Engineer: The target is flavin reductase from Micrococcales: MTDASPENRETISEIFKEIFGHHPAGVAIITATDEEGPVGLTASSVSSISADPAILGFSLAARRGSAAHIADADTYLVHLLDAENVELAKTFATHGAPRFGDVMNWETLPTGEPLLTDVSRVLRCRTLTQAQAGPALVFTAEVIEAARNDDPGTPLVYHRRAFHSLGEHSYII

The starting nanobody is: QLQLVESGGGLVQAGGSMRLSCAASRNIRIYIVGWHRQAPGKQRELVAKIDGSRTDYADSVKGRFTISRDNTKNTVYLQMNSLKVEDTAVYYCAAGVFSDIPAYWGQGTQVTVSS

Structure prediction before any mutation:
Amino acid sequence: MTDASPENRETISEIFKEIFGHHPAGVAIITATDEEGPVGLTASSVSSISADPAILGFSLAARRGSAAHIADADTYLVHLLDAENVELAKTFATHGAPRFGDVMNWETLPTGEPLLTDVSRVLRCRTLTQAQAGPALVFTAEVIEAARNDDPGTPLVYHRRAFHSLGEHSYII
Amino acid sequence: QLQLVESGGGLVQAGGSMRLSCAASRNIRIYIVGWHRQAPGKQRELVAKIDGSRTDYADSVKGRFTISRDNTKNTVYLQMNSLKVEDTAVYYCAAGVFSDIPAYWGQGTQVTVSS
Repeated sequence: MTDASPENRETISEIFKEIFGHHPAGVAIITATDEEGPVGLTASSVSSISADPAILGFSLAARRGSAAHIADADTYLVHLLDAENVELAKTFATHGAPRFGDVMNWETLPTGEPLLTDVSRVLRCRTLTQAQAGPALVFTAEVIEAARNDDPGTPLVYHRRAFHSLGEHSYII
Repeated sequence: QLQLVESGGGLVQAGGSMRLSCAASRNIRIYIVGWHRQAPGKQRELVAKIDGSRTDYADSVKGRFTISRDNTKNTVYLQMNSLKVEDTAVYYCAAGVFSDIPAYWGQGTQVTVSS
């Protein structure tokens, strides 16, 4: 009965991915630099933790590639994205996509971090805590500087493996 | 790197008006942009700054000068009204992201107010 029939039981990991695929998230890009140059990745795990003192949290899924460099950086930038930034979000989520080239609007700050200049909300951060959770790393970070543009963009949302923009059509009355 | 180019300076009579422009080479929405001036023999001083829609002015120009930005043109303006001889200076556009201390400067444009 057990091994003689197809066992189609979903793992807890598969169920988890399905459930969280339906959980909408904001979108950010985290950038840092090291001796090999600028790095960055798209993240949907950025959360506010405390307003006073200003603390945010995020996770990196694995210590590999850009994530390893961000994990080791003294300071980094967290860019909170609006819908107009969707192509940046896709670029920094796509393995092997060209980044930090002449066609992308970015610059190196005097403090070294790569700033994406088309983003309206940017937080300069320093890690307070780093903890391993399975293959992932979980961070809390002090916000040491912040910059913003008052022009509201429409919110960028990640949901069901797709990017969405909130707007007047999405208000609930 | 961000480049800033000022224009609109020149000679104007006291009581007149003039508008300075600062054209940026890239999107400046995230930047704090300011106008500074340096009169002969004096230290450079902040005249006005804009951070998003928030503006701040030196006491000596408050009510006479207006800073504004047009993000679609990557340009910041300084409208100068009721000009005085004491407003004679080289005017610089400057920008920074997180700090009141600018990281990027234009080359400056001369404003001369004659009596």

Analyst: Every structure and binding outcome here is predicted rather than measured.

Engineer: Numbering sequentially along each chain, what does threonine in place of the binder's Ile30 do?

Analyst: Ile30, in CDR1, rests against the target's Ser120, Ala147 and Arg148. The mutation is strongly disfavored by the calculation. No reliable binding arrangement emerges, probably because threonine is too small and polar for this patch.

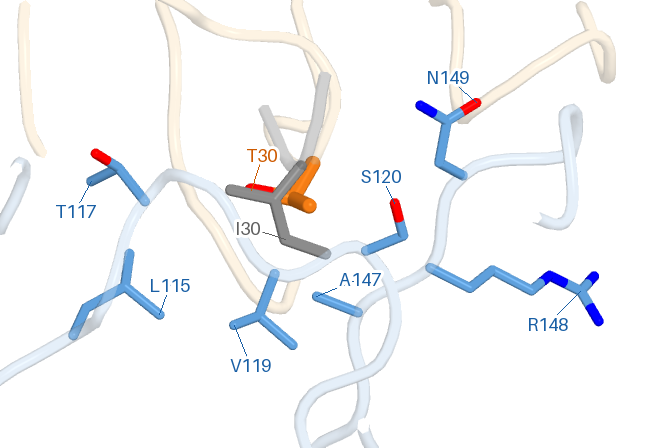
Threonine in place of Ile30 near target Ser120, Ala147 and Arg148, with the old side chain gray, the new orange and target residues blue. Dashes in these pictures mark polar contacts in a single prediction; the text counts only contacts that most of the models share.

Engineer: And valine in place of Phe98?

Analyst: This CDR3 ring contacts target Leu77, Leu109, Arg124 and the strand from Glu145 to Ala147. Valine is predicted to weaken binding greatly. The nanobody cannot be placed with confidence, suggesting that a short branched side chain cannot fill the ring's space.

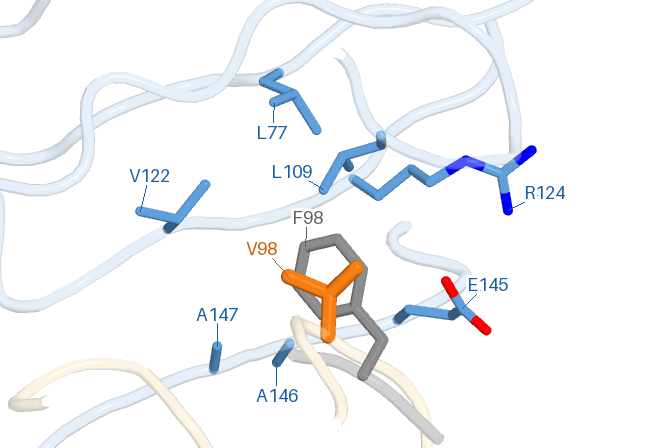
Valine in place of Phe98, beside target Leu77, Leu109 and Arg124.

Engineer: What about tyrosine in place of Asp51?

Analyst: Asp51, in CDR2, only grazes target Arg148 and Asp150. Tyrosine is computed to be favorable, making this the current lead. It lies against target Asn149, while binder Arg29 gains a backbone hydrogen bond to target Asp150 and binder Ser53 loses one. The benefit may reflect this local rearrangement more than tyrosine itself.

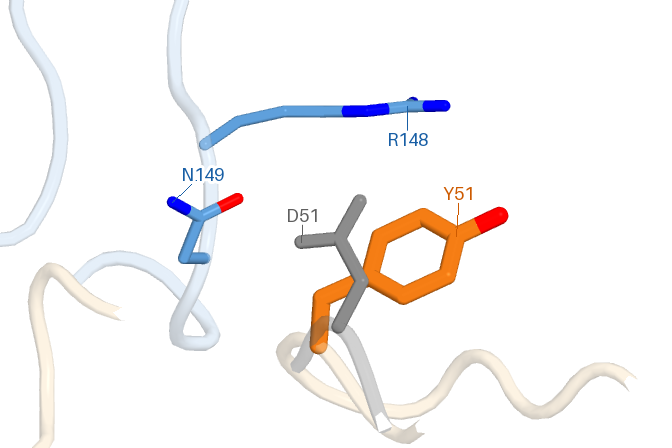
Tyrosine in place of Asp51, beside target Arg148 and Asn149.

Engineer: How about leucine in place of Ile28, with tryptophan in place of Ile101?

Analyst: Neither isoleucine, in CDR1 and CDR3 respectively, touches the target consistently. Together the mutations are predicted to stabilize the complex, and both are kept. The new residues make no lasting contact either. Binder Ile30 regains contacts with target Ala147 and Arg148 lost in the previous step, but the cause of the gain is unclear.

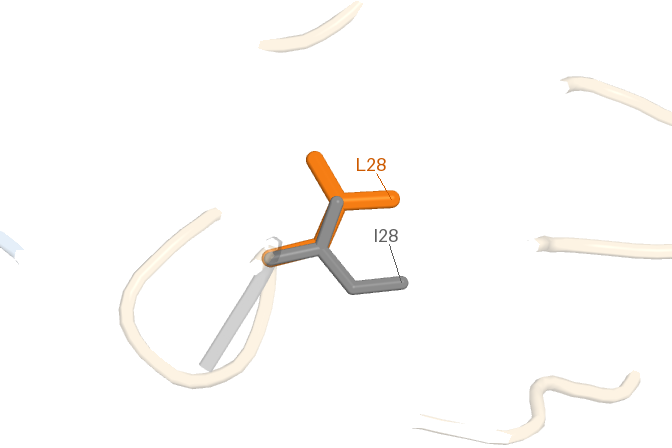
Leucine in place of Ile28, with no target residue near enough to draw.

Engineer: Next, proline in place of Phe98 and arginine in place of Ser99?

Analyst: Phe98 occupies its patch, now including target Val122, and Ser99 hydrogen-bonds to target Glu145 through backbone and side chain. The calculation heavily disfavors the pair. No dependable pose remains. Losing the ring could be enough, although the two effects cannot be separated.

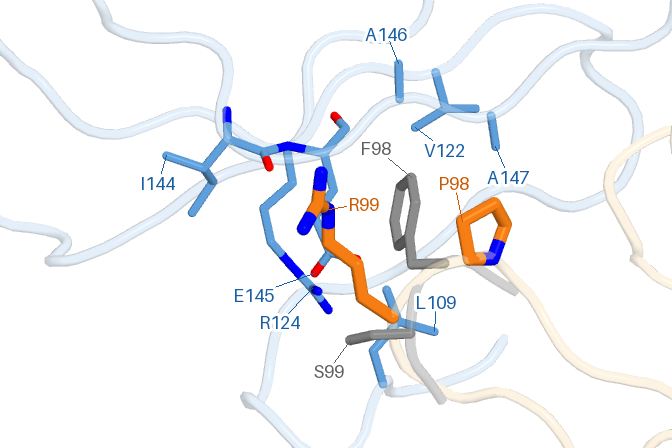
Proline in place of Phe98 and arginine in place of Ser99, overlaid on the earlier design's pose near target Val122 and Glu145.

Engineer: What happens with phenylalanine in place of Tyr31?

Analyst: Tyr31, in CDR1, hydrogen-bonds to target Glu107 and leans on it and Thr117. The mutation is predicted to strengthen binding and joins the current lead. Phe31 contacts target Leu115 and Thr117, while Glu107 trades its bond with binder Tyr104 for one with the backbone of framework Leu2. Without its hydroxyl, the ring probably settles better against the nonpolar Leu115.

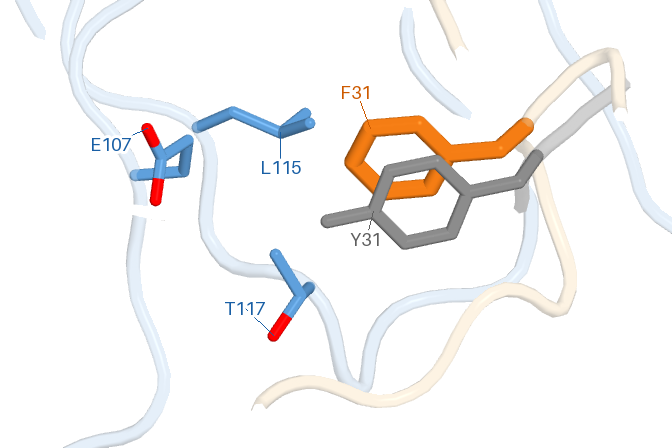
Phenylalanine in place of Tyr31, beside target Glu107, Leu115 and Thr117.

Engineer: And proline in place of Ser99?

Analyst: Serine holds target Glu145 through those backbone and side-chain hydrogen bonds. Proline is predicted to destabilize the complex severely. It still touches Glu145 but has neither an amide hydrogen nor a hydroxyl to donate, a likely cause. Binder Phe98 also loses target Leu77, and binder Asp100 its salt bridge to target Arg124.

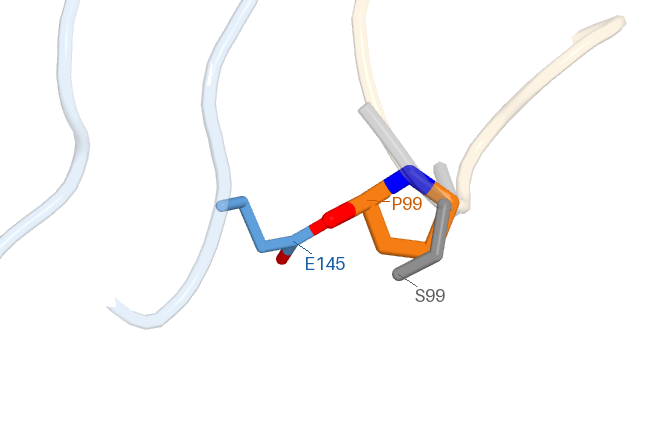
Proline in place of Ser99, beside target Glu145.

Engineer: What of tryptophan in place of Tyr51, plus arginine in place of Asp100?

Analyst: Tyr51 now only skims target Ala146 to Arg148. Asp100, in CDR3, touches target Pro110 and pairs with Arg124, close to the like-charged Glu145. This step is computed to be unfavorable. Trp51 finds no stable contact, and Arg100 keeps only Pro110. A positive charge near Arg124 may be repelled, but either mutation could be responsible.

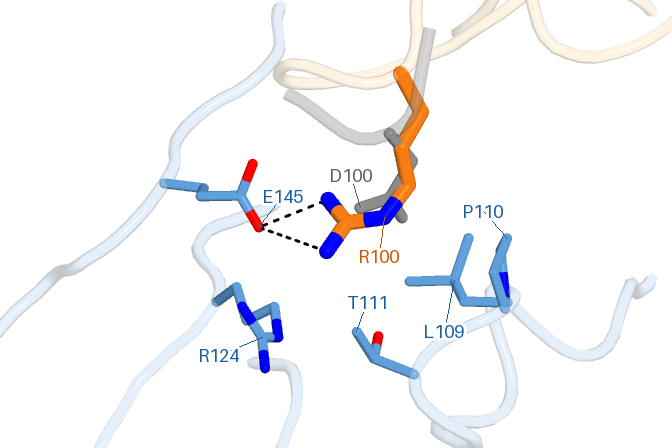
Arginine in place of Asp100, beside target Pro110, Arg124 and Glu145.

Engineer: How does tyrosine in place of Asn27 fare with aspartate in place of Phe98?

Analyst: Asn27, in CDR1, brushes target Thr117 and Asp118, while Phe98 fills its largely nonpolar patch. Binding is predicted to weaken sharply. Tyr27 meets target Asp118, and Asp98 touches target Ala147 and forms a salt bridge with Arg148. That seems a poor exchange for the ring's broad packing, though Tyr27 may contribute to the loss.

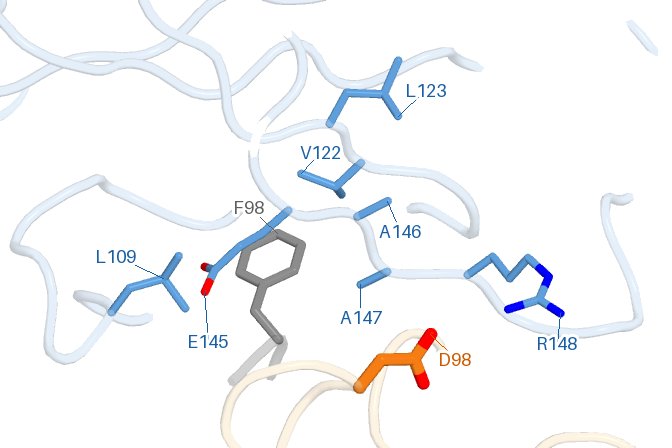
Aspartate in place of Phe98, beside target Leu109, Ala147 and Arg148.

Engineer: What about methionine in place of Asp100?

Analyst: Aspartate sits against target Pro110, between the attraction of Arg124 and the repulsion of Glu145. The calculation is essentially indifferent, so the current lead stays. Met100 lies along target Leu109, Pro110 and Thr111. Added packing and relief from repulsion may offset the missing salt bridge.

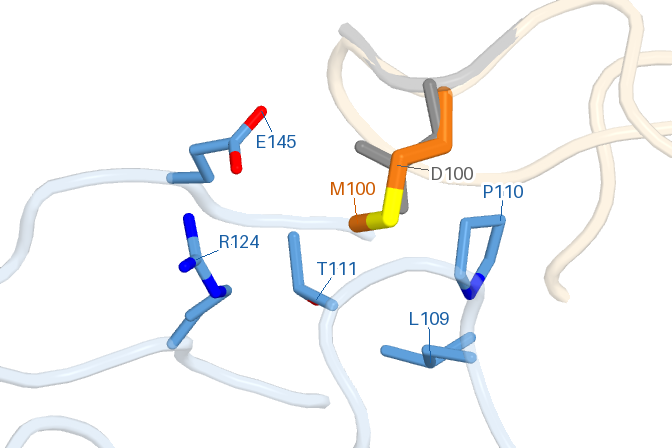
Methionine in place of Asp100, beside target Leu109, Pro110 and Thr111.

Engineer: And valine in place of Ser53, with arginine in place of Ser99?

Analyst: Each serine hydrogen-bonds through backbone and side chain, Ser53 in CDR2 to target Asp150 and Ser99 to target Glu145. The combination is disfavored by the calculation. Val53 merely rests against Asp150, while Arg99 lies against Glu145 and retains the backbone bond. The lost hydrogen bonds plausibly matter, though neither mutation is isolated.

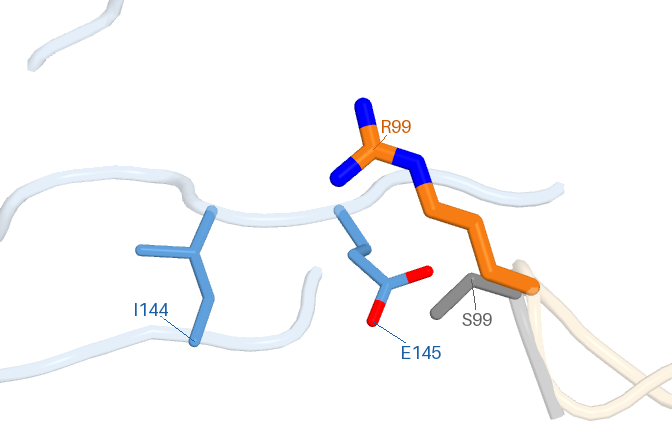
Arginine in place of Ser99, beside target Ile144 and Glu145.

Engineer: What if aspartate goes back in place of Tyr51?

Analyst: The tyrosine has only glancing contact with target Ala146 to Arg148. Predicted binding is about unchanged, and the current lead keeps Tyr51. Aspartate just reaches Arg148. Tyrosine's earlier advantage apparently depends on surroundings that later mutations have altered.

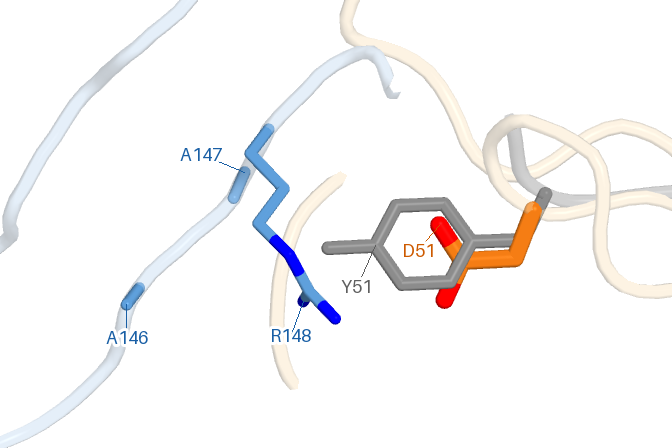
Aspartate in place of Tyr51, beside target Ala146, Ala147 and Arg148.

Engineer: How about lysine in place of Arg29?

Analyst: This CDR1 arginine forms a salt bridge with target Glu84, hydrogen-bonds to Ser120 and contacts Asp118 and Asn149. The swap is computed to be roughly neutral and is not kept. Lysine preserves the salt bridge and the Ser120 bond and adds a bond to Asp118's backbone, so either long, positive side chain seems to serve.

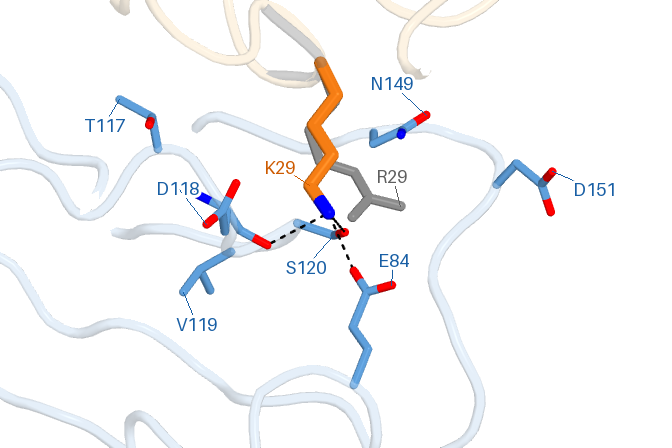
Lysine in place of Arg29, beside target Glu84, Asp118 and Ser120.

Engineer: What comes of tyrosine in place of Arg26 and valine in place of Tyr104?

Analyst: Arg26, in CDR1, touches target Asn105 and Thr117 and bonds to Trp106's backbone. Tyr104, in CDR3, touches target Glu107 and bonds to Thr108's backbone. This step is predicted to destabilize the complex. Tyr26 retains only Asn105, and Val104 has no persistent contact. Losing both bonds to that strand probably hurts, with each mutation's share unknown.

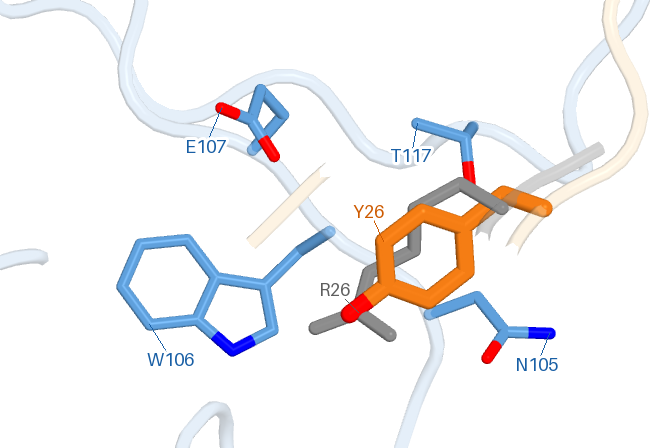
Tyrosine in place of Arg26, beside target Asn105, Trp106 and Thr117.

Engineer: And phenylalanine in place of Asp100?

Analyst: Aspartate contacts target Pro110 and pairs with Arg124, near Glu145. The mutation is neither favored nor disfavored to any clear degree by the calculation, so Asp100 remains. Like methionine, the ring covers target Leu109, Pro110 and Thr111, again suggesting that packing can substitute for the salt bridge.

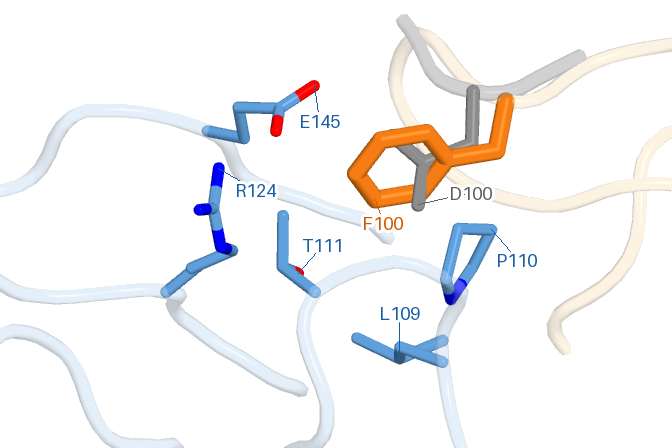
Phenylalanine in place of Asp100, beside target Leu109, Pro110 and Thr111.

Engineer: Which design comes out best overall?

Analyst: The current lead: QLQLVESGGGLVQAGGSMRLSCAASRNLRIFIVGWHRQAPGKQRELVAKIYGSRTDYADSVKGRFTISRDNTKNTVYLQMNSLKVEDTAVYYCAAGVFSDWPAYWGQGTQVTVSS

It carries leucine in place of Ile28, phenylalanine in place of Tyr31, tyrosine in place of Asp51 and tryptophan in place of Ile101. The calculation strongly favors it over the start and models its interface with confidence.

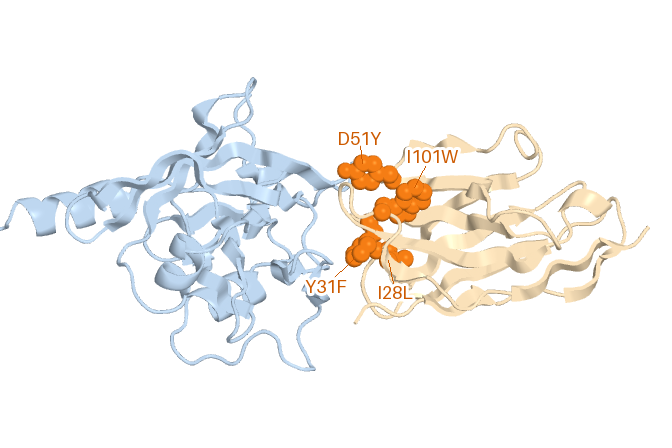
The whole final complex, with the target pale blue, the binder pale orange and the side chains that differ from the start as orange spheres.

Engineer: So what does this target want from a binder?

Analyst: The predictions favor nonpolar anchors on the target's strands: binder Phe98 against target Leu77, Leu109 and Val122, binder Ile30 against target Leu115 and Ala147, and phenylalanine rather than tyrosine at binder position 31.

Around these, they favor polar partners, especially a backbone amide at binder position 99 free to bond with target Glu145. Arginine or lysine at binder position 29 can pair with target Glu84. Binder Ser53, Arg26 and Tyr104 also look worth keeping for their hydrogen bonds, though that evidence comes from paired mutations, as does the support for Leu28 and Trp101. Binder position 100 accepts aspartate, methionine or phenylalanine, and position 51 ultimately accepts tyrosine or aspartate.

The predictions argue against small or polar replacements for Ile30 and Phe98, proline at position 99 and, less certainly, a positive charge facing the target's Arg124.